Student: What is the target, and where is the site?

Tutor: It is the flagellar protein FliT from an unclassified Pseudoalteromonas. The site is a mostly helical surface with a few loop residues.

Student: The target sequence is: MSAKLLSQLSHNLLKVKECAAYEDFDSAQSAIISVDNTIREVFSKPAELSEEDKVFLVNFLQQFDQVMLEINIKKADTAKELGVHMRTQKKINIYKSIK

The binder is a nanobody that starts as: QVQLVESGGGLVQAGGSLRLSCAASRRIDDFLLIAWFRQAPGKEREFVAKIYIPGDITTYGDSVKGRFTISRDKGKNTVYLQMDSLKPEDTAVYYCAAGENLYASKISEYYDYWGQGTQVTVSS

Structure prediction before any mutation:
């Protein structure tokens, strides 16, 4: 149960990285939303997390922070070239990286 | 709406300590991410520390790592920033911010709610 959710996090993080590398920000955003939903599910039952699970989650969140920083740099560079179209996207409270 | 109120700022000698508080108008558990930022005159707002509420997972800016500790009190609507070994370069207005996403980065634009700030001044 926890192992399945943690495996989903790893796969979705890879997907985010791949989509961002090809500047497919729509697909990257979908993968980011999947990460957010999966993490909310993982933390909905914190008593089911082992100490090994917590170590994994700390490392995962540190990596995700770095990936999000890199995506925002890439989006800022792309926005200079394409204008400001990304500023108007808002998602239902799940993800706020596009303001 | 959501209100965040910082307190605990003041004047302190280098090497001293202060504890900042951020009181929220809603339960802290309703926010998924609480962070502290700071801004010195003429400088950009700098990430200081964040706490990821569901697991109390904390992350720190490089300039404060090892000296500052972010924490929260589960029985209260308050997040704290314990600042030890203070240096004159820590002088700034400190802001508390809250986000509703689970993965706010170190980027200030990801936070929806902000306090008005509290001044910290570290004298040599």
């Amino acid at each position: 149960m926890s192992a399945k959710l943690l495996s989903q996090l790893s796969h979705n993080l890879l997907k985010v990285k791949e989509c961002a590398a090809y500047e497919d920000f729509d697909s990257a955003q979908s993968a980011i939303i999947s990460v957010d939903n999966t993490i909310r599910e993982v933390f909905s039952k914190p008593a089911e997390l082992s100490e090994e699970d917590k170590v994994f989650l700390v490392n995962f969140l540190q990596q995700f922070d770095q990936v999000m920083l890199e995506i925002n740099i890439k989006k800022a560079d792309t926005a200079k070239e394409l204008g400001v179209h990304m500023r108007t996207q808002k998602k239902i409270n799940i993800y706020k990286s596009i303001k | 709406q959501v209100q965040l109120v910082e307190s605990g700022g003041g004047l302190v000698q280098a090497g001293g300590s202060l504890r900042l508080s951020c009181a929220a108008s809603r339960r802290i558990d309703d926010f998924l991410l609480i962070a502290w930022f700071r801004q010195a005159p003429g400088k950009e707002r700098e990430f200081v520390a964040k706490i990821y509420i569901p697991g109390d997972i904390t992350t720190y800016g490089d300039s404060v790592k090892g000296r500052f500790t972010i924490s929260r009190d589960k029985g209260k609507n308050t997040v704290y920033l314990q600042m030890d070994s203070l240096k004159p370069e820590d002088t700034a207005v400190y802001y508390c911010a809250a986000g509703e996403n689970l993965y706010a980065s170190k980027i200030s634009e990801y936070y929806d709610y902000w306090g008005q700030g509290t001044q910290v001044t570290v004298s040599s």

How should I read the replacements?

Tutor: All structures and outcomes here are computed predictions, untested by experiment. Each step is made on, and compared with, the best design so far, called the template. Numbering runs sequentially along each chain, not by an antibody scheme. The starting nanobody cannot be placed reliably on FliT.

Student: What does tyrosine 103 to alanine do, in the binder's CDR3 loop?

Tutor: It is predicted to be neutral, so the template stays. Neither version has a dependable pose from which to read contacts.

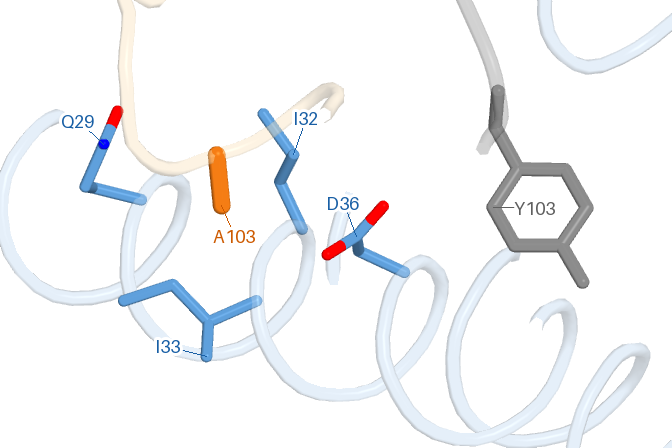
Tyrosine 103 (gray) to alanine (orange), with target Gln29, Ile32, Ile33 and Asp36 in blue. In every panel, a dashed line is a polar contact in that particular model; a bond that most other predictions lack is treated as absent in the text.

Student: And its neighbour, leucine 102 to phenylalanine?

Tutor: The modelled interaction is about as strong as before, and the replacement is not kept. A pose does emerge, with the ring against target Val35, Asp36 and Phe64 and a backbone hydrogen bond to Asp36, but these contacts bring no clear advantage.

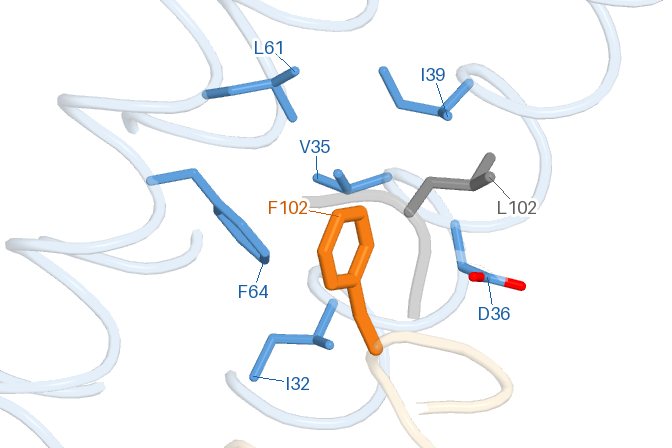
Leucine 102 to phenylalanine, with target Val35, Asp36 and Phe64.

Student: What about proline 54 to phenylalanine, in CDR2?

Tutor: There is no predicted gain or loss. The binder's placement remains uncertain, and proline stays.

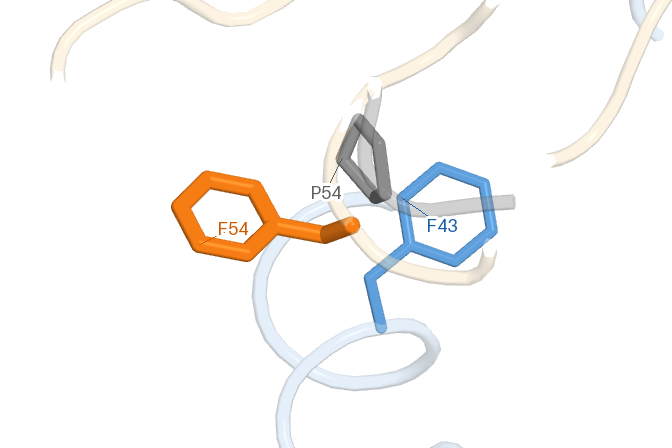
Proline 54 to phenylalanine, with target Phe43.

Student: Suppose tyrosine 52 to leucine, in CDR2, comes with leucine 102 to tryptophan?

Tutor: The pair is predicted to be neutral and is dropped. No trustworthy pose shows what either side chain does.

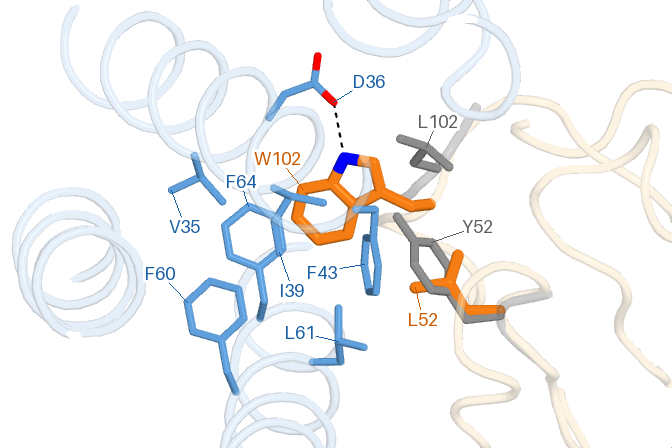
Tyrosine 52 to leucine and leucine 102 to tryptophan, with target Val35, Ile39, Phe43 and Phe64.

Student: Serine 105 to asparagine, in CDR3?

Tutor: It is predicted to be harmless but no help. The pose is still unresolved, and the template is unchanged.

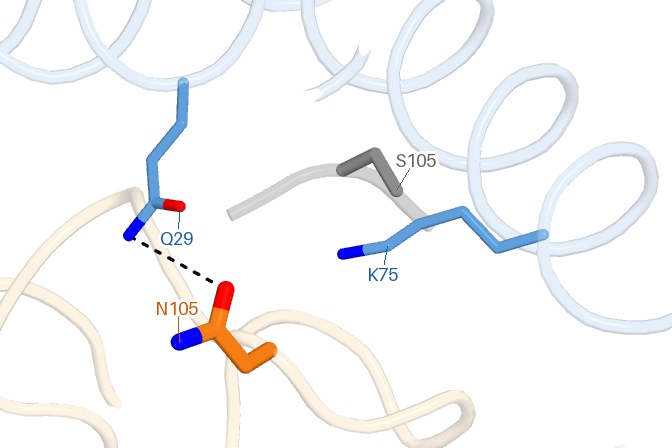
Serine 105 to asparagine, with target Gln29 and Lys75.

Student: How does glycine 55 to asparagine fare, in CDR2?

Tutor: It is predicted to impair binding, so glycine stays. Without a reliable pose, contacts cannot say why.

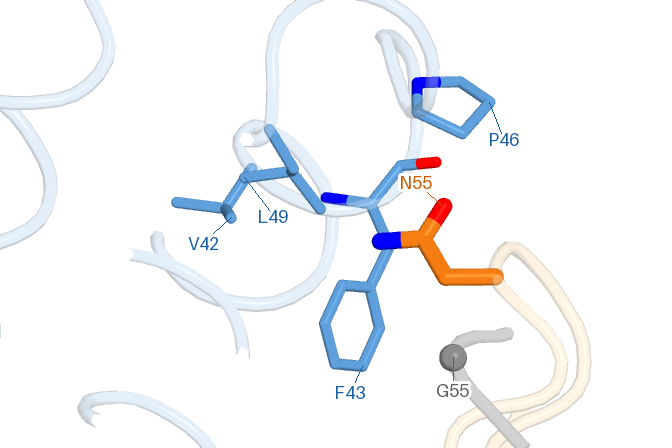
Glycine 55 to asparagine, with target Phe43, Pro46 and Leu49.

Student: What about leucine 102 to isoleucine with tyrosine 110 to asparagine, both in CDR3?

Tutor: That is a large predicted gain, and both enter the template. The binder now has a well-defined pose. Its Ile102 nestles against target Val35, Asp36, Ile39 and Phe64, with a backbone hydrogen bond to Asp36. Its Asn110 only grazes target Met68, Tyr95 and Lys96. Isoleucine may fit that largely hydrophobic patch well, or removing the bulky tyrosine may let the loop settle. Since they come together, neither can take the credit alone.

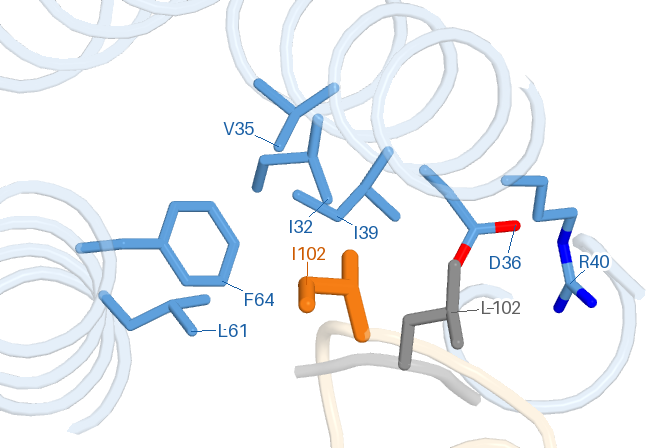
Leucine 102 to isoleucine, with target Val35, Asp36, Ile39 and Phe64.

Student: On that template, what does lysine 106 to proline do in CDR3?

Tutor: The modelled interaction gets much weaker, so lysine stays. Both residues lie against target Asp65 and Leu69, but the binder shifts and its Asp112 loses a salt bridge to target Lys99. Proline may constrain the loop badly, and it also removes a positive charge near an acidic residue.

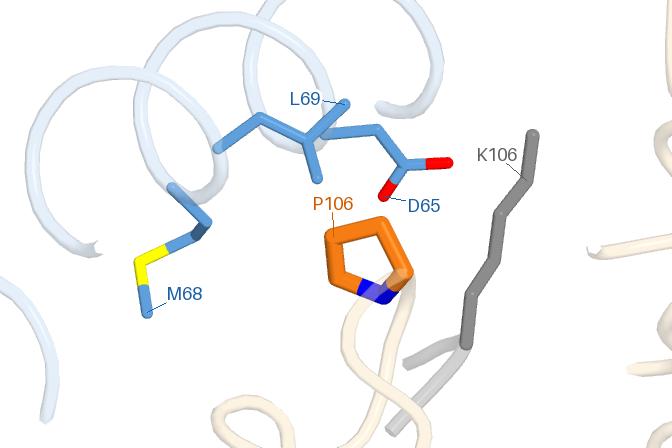
Lysine 106 to proline, with target Asp65, Met68 and Leu69.

Student: And asparagine 110 to lysine?

Tutor: It is predicted to be very harmful and is discarded. Asparagine makes only glancing contact, yet with lysine the binder has no reliable pose. A long, positive side chain may sit poorly near target Lys96.

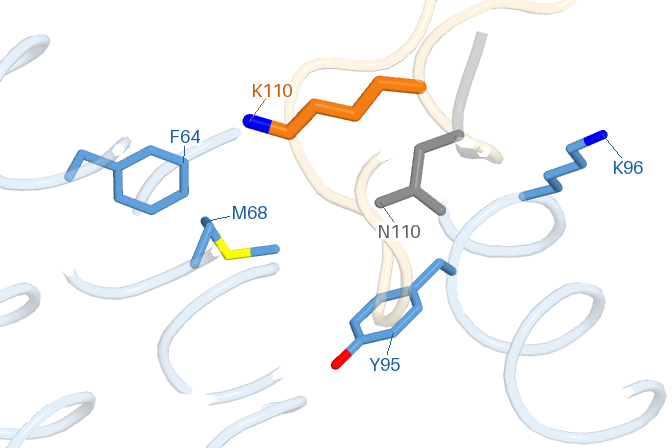
Asparagine 110 to lysine, overlaid on the earlier pose, with target Met68, Tyr95 and Lys96.

Student: Tyrosine 103 to isoleucine?

Tutor: This is predicted to be neutral, and the template stands. Tyrosine rests on target Ile32, Tyr95 and Ile98, whereas isoleucine just brushes target Ile32 and Met68. Binder Asp112 also loses its salt bridge, which suggests that neither the ring nor that bridge is essential.

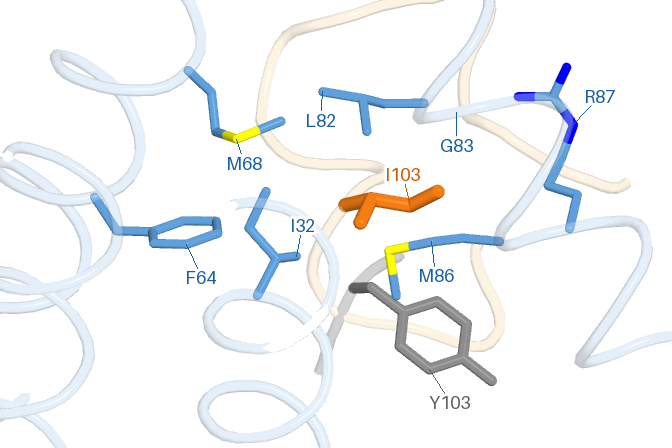
Tyrosine 103 to isoleucine, with target Ile32, Phe64 and Met68.

Student: What happens with serine 105 to threonine?

Tutor: A large predicted loss, so serine stays. Serine hydrogen-bonds to target Asp65 and touches Met68. Threonine still touches Met68 but bonds to target Lys75 in an altered pose. Binder Ile107 leaves target Met68, and the Asp112 salt bridge goes. The added methyl group may not fit where serine sits.

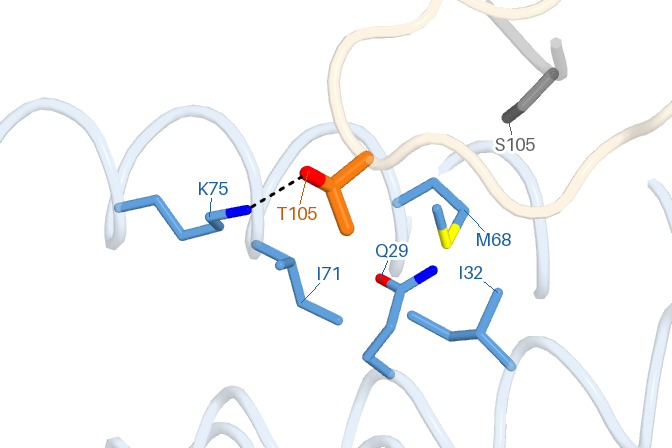
Serine 105 to threonine, with target Met68, Ile71 and Lys75.

Student: And isoleucine 107 to histidine, also in CDR3?

Tutor: It is predicted to be deleterious and is not kept. Isoleucine packs against target Met68 and Asn72; histidine retains the first and hydrogen-bonds to the second. Elsewhere the binder gains contacts with target Met86 and Arg87 but loses its salt bridge to Lys99. A new hydrogen bond apparently need not make up for a hydrophobic side chain.

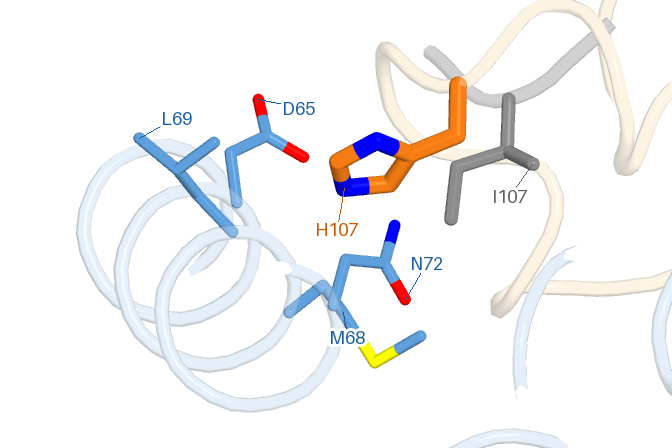
Isoleucine 107 to histidine, with target Met68, Leu69 and Asn72.

Student: What does tyrosine 103 to alanine do on the current template?

Tutor: Here it is predicted to be beneficial, and it joins the template. Alanine keeps only target Ile98 of tyrosine's partners. Binder Tyr52 gains target Ile39, while binder Leu32 and Ile57 lose target Phe43 and Leu57, respectively. The contacts do not readily explain the gain, though a small residue may ease the loop's fit. The same replacement is neutral on the starting design, so context matters.

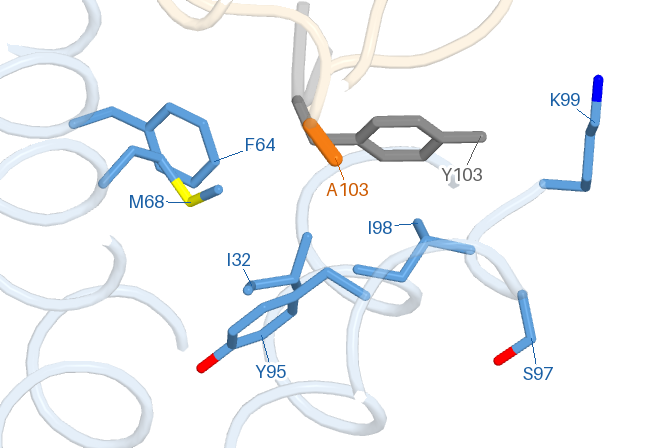
Tyrosine 103 to alanine, with target Ile32, Tyr95 and Ile98.

Student: How about the binder's leucine 32 to arginine, in CDR1?

Tutor: The modelled interaction gets weaker, and leucine remains. Leucine leans on target Arg40. Arginine adds a salt bridge to target Asp36 but brings its positive charge close to Arg40, and binder Tyr52 loses target Phe43. Repulsion and lost packing plausibly outweigh the bridge.

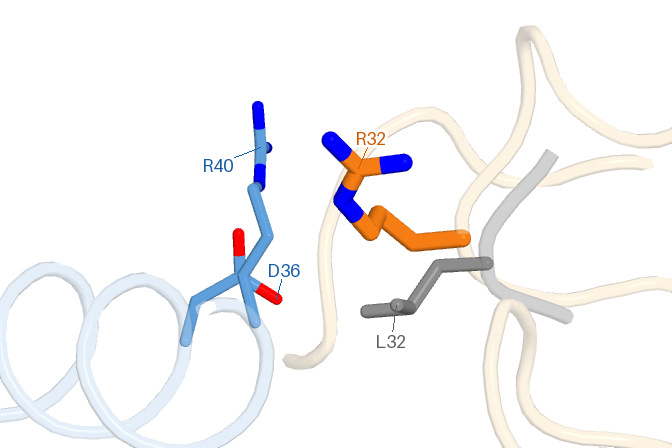
Leucine 32 to arginine, with target Asp36 and Arg40.

Student: Asparagine 101 to arginine, in CDR3?

Tutor: This step is predicted to impair binding severely and is dropped. Asparagine sits against target Ile98 and hydrogen-bonds to its backbone, while arginine only skims target Asp36 and Arg40. The binder moves and, despite some new contacts, loses packing with target Val35 and Ile39 and the bond from its Ser105 to target Asp65. The short amide probably helps hold CDR3 in place.

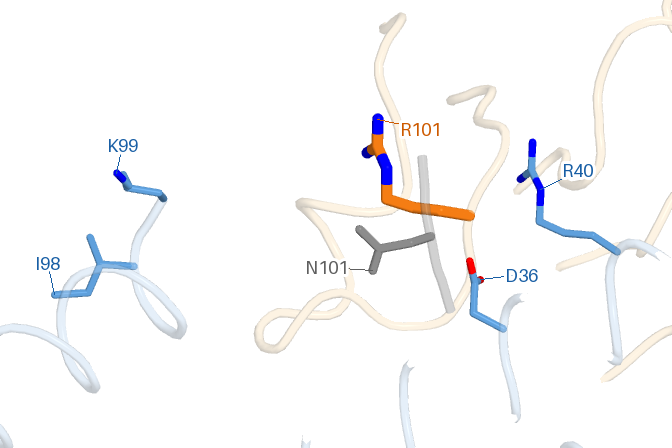
Asparagine 101 to arginine, with target Asp36, Arg40 and Ile98.

Student: What of tyrosine 52 to serine?

Tutor: It is predicted to be strongly deleterious, so tyrosine stays. The ring covers target Ile39, Phe43 and Leu61, whereas serine hardly reaches Leu61. The pose changes, and CDR3 loses contacts with target Ile98 and Val35. Serine seems too small and polar for this hydrophobic surface.

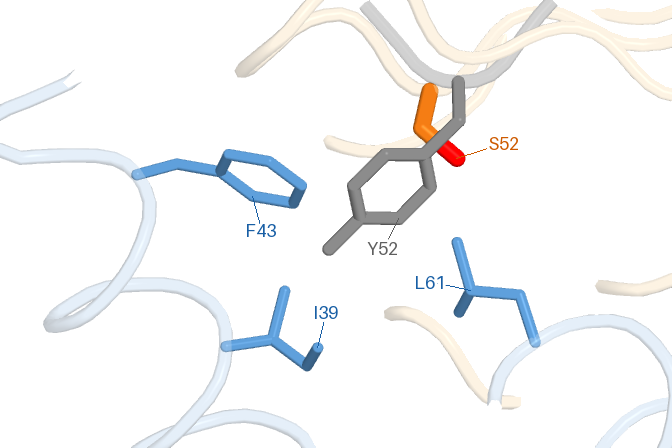
Tyrosine 52 to serine, with target Ile39, Phe43 and Leu61.

Student: And glycine 55 to leucine?

Tutor: It is predicted to improve binding and is carried into the template. Glycine scarcely meets target Phe43, but leucine lies across Phe43, Pro46 and Leu49. Binder Leu32 regains target Phe43, though binder Tyr52 loses target Ile39. Covering this nonpolar patch is the likely benefit. The predicted loss with polar asparagine fits that reading, although it comes from an earlier template.

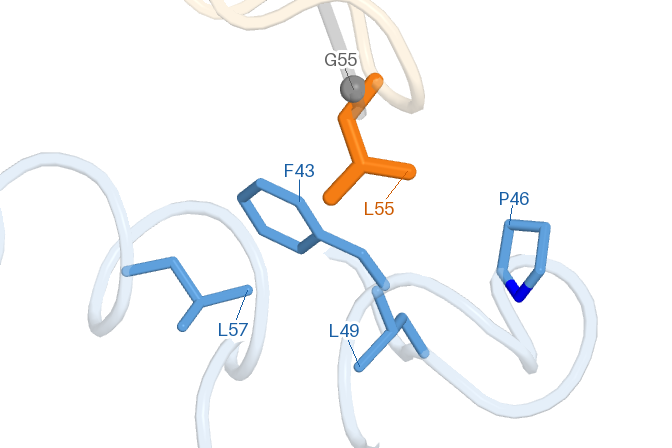
Glycine 55 to leucine, with target Phe43, Pro46 and Leu49.

Student: What does tyrosine 52 to valine do?

Tutor: It is predicted to be neutral, leaving the template as it is. Valine, like tyrosine, contacts target Phe43 and Leu61. Binder Ile102 gains target Leu61, while binder Leu55 and Ile107 lose target Pro46 and Leu69, respectively. Set beside serine, this suggests that the position needs hydrophobic packing more than a ring.

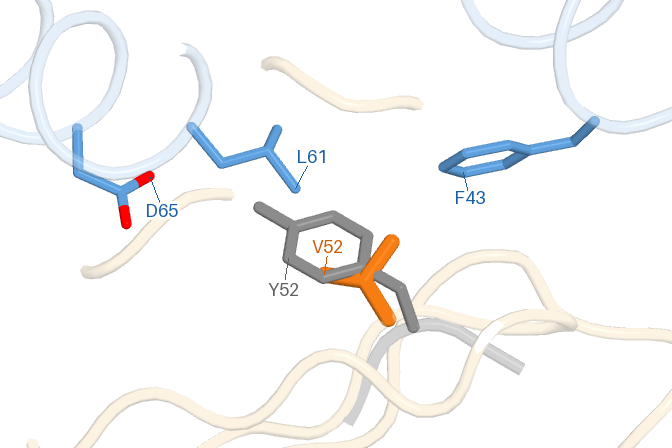
Tyrosine 52 to valine, with target Phe43, Leu61 and Asp65.

Student: Which design is best overall?

Tutor: The one combining glycine 55 to leucine, leucine 102 to isoleucine, tyrosine 103 to alanine and tyrosine 110 to asparagine. It is a large predicted gain over the start, with a confidently modelled interface.

Its sequence is: QVQLVESGGGLVQAGGSLRLSCAASRRIDDFLLIAWFRQAPGKEREFVAKIYIPLDITTYGDSVKGRFTISRDKGKNTVYLQMDSLKPEDTAVYYCAAGENIAASKISENYDYWGQGTQVTVSS

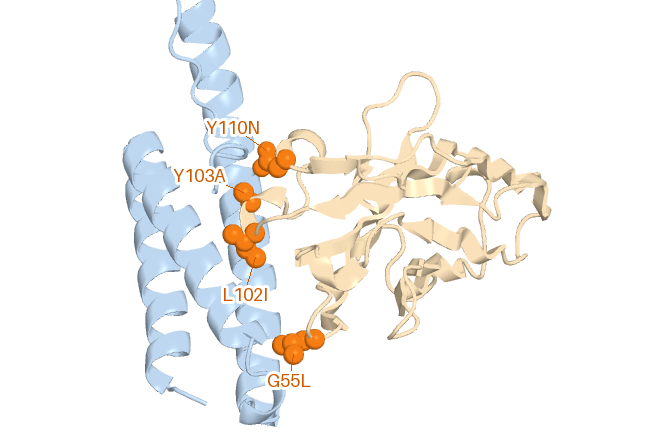
The final complex, with the target pale blue, the binder pale orange and the changed side chains as orange spheres.

Student: So what does this target want from a binder?

Tutor: The predictions favor hydrophobic cover from CDR2 and CDR3. That means isoleucine at binder position 102 against target Val35, Ile39 and Phe64; tyrosine or valine at 52 against target Phe43 and Leu61; leucine at 55 over target Phe43, Pro46 and Leu49; and isoleucine at 107 along target Met68, Leu69 and Asn72.

Around these, they favor compact binder residues: Asn101, Ala103, Ser105 and Asn110. Target Asp65 takes a hydrogen bond from binder Ser105 and a salt bridge from binder Lys50, with binder Lys106 alongside. The CDR3 backbone adds hydrogen bonds to target Asp36, Arg40 and Lys96.

In the binder, the predictions disfavor long positive side chains at 32, 101 and 110, proline at 106, threonine at 105, and the polar replacements tried at 52, 55 and 107.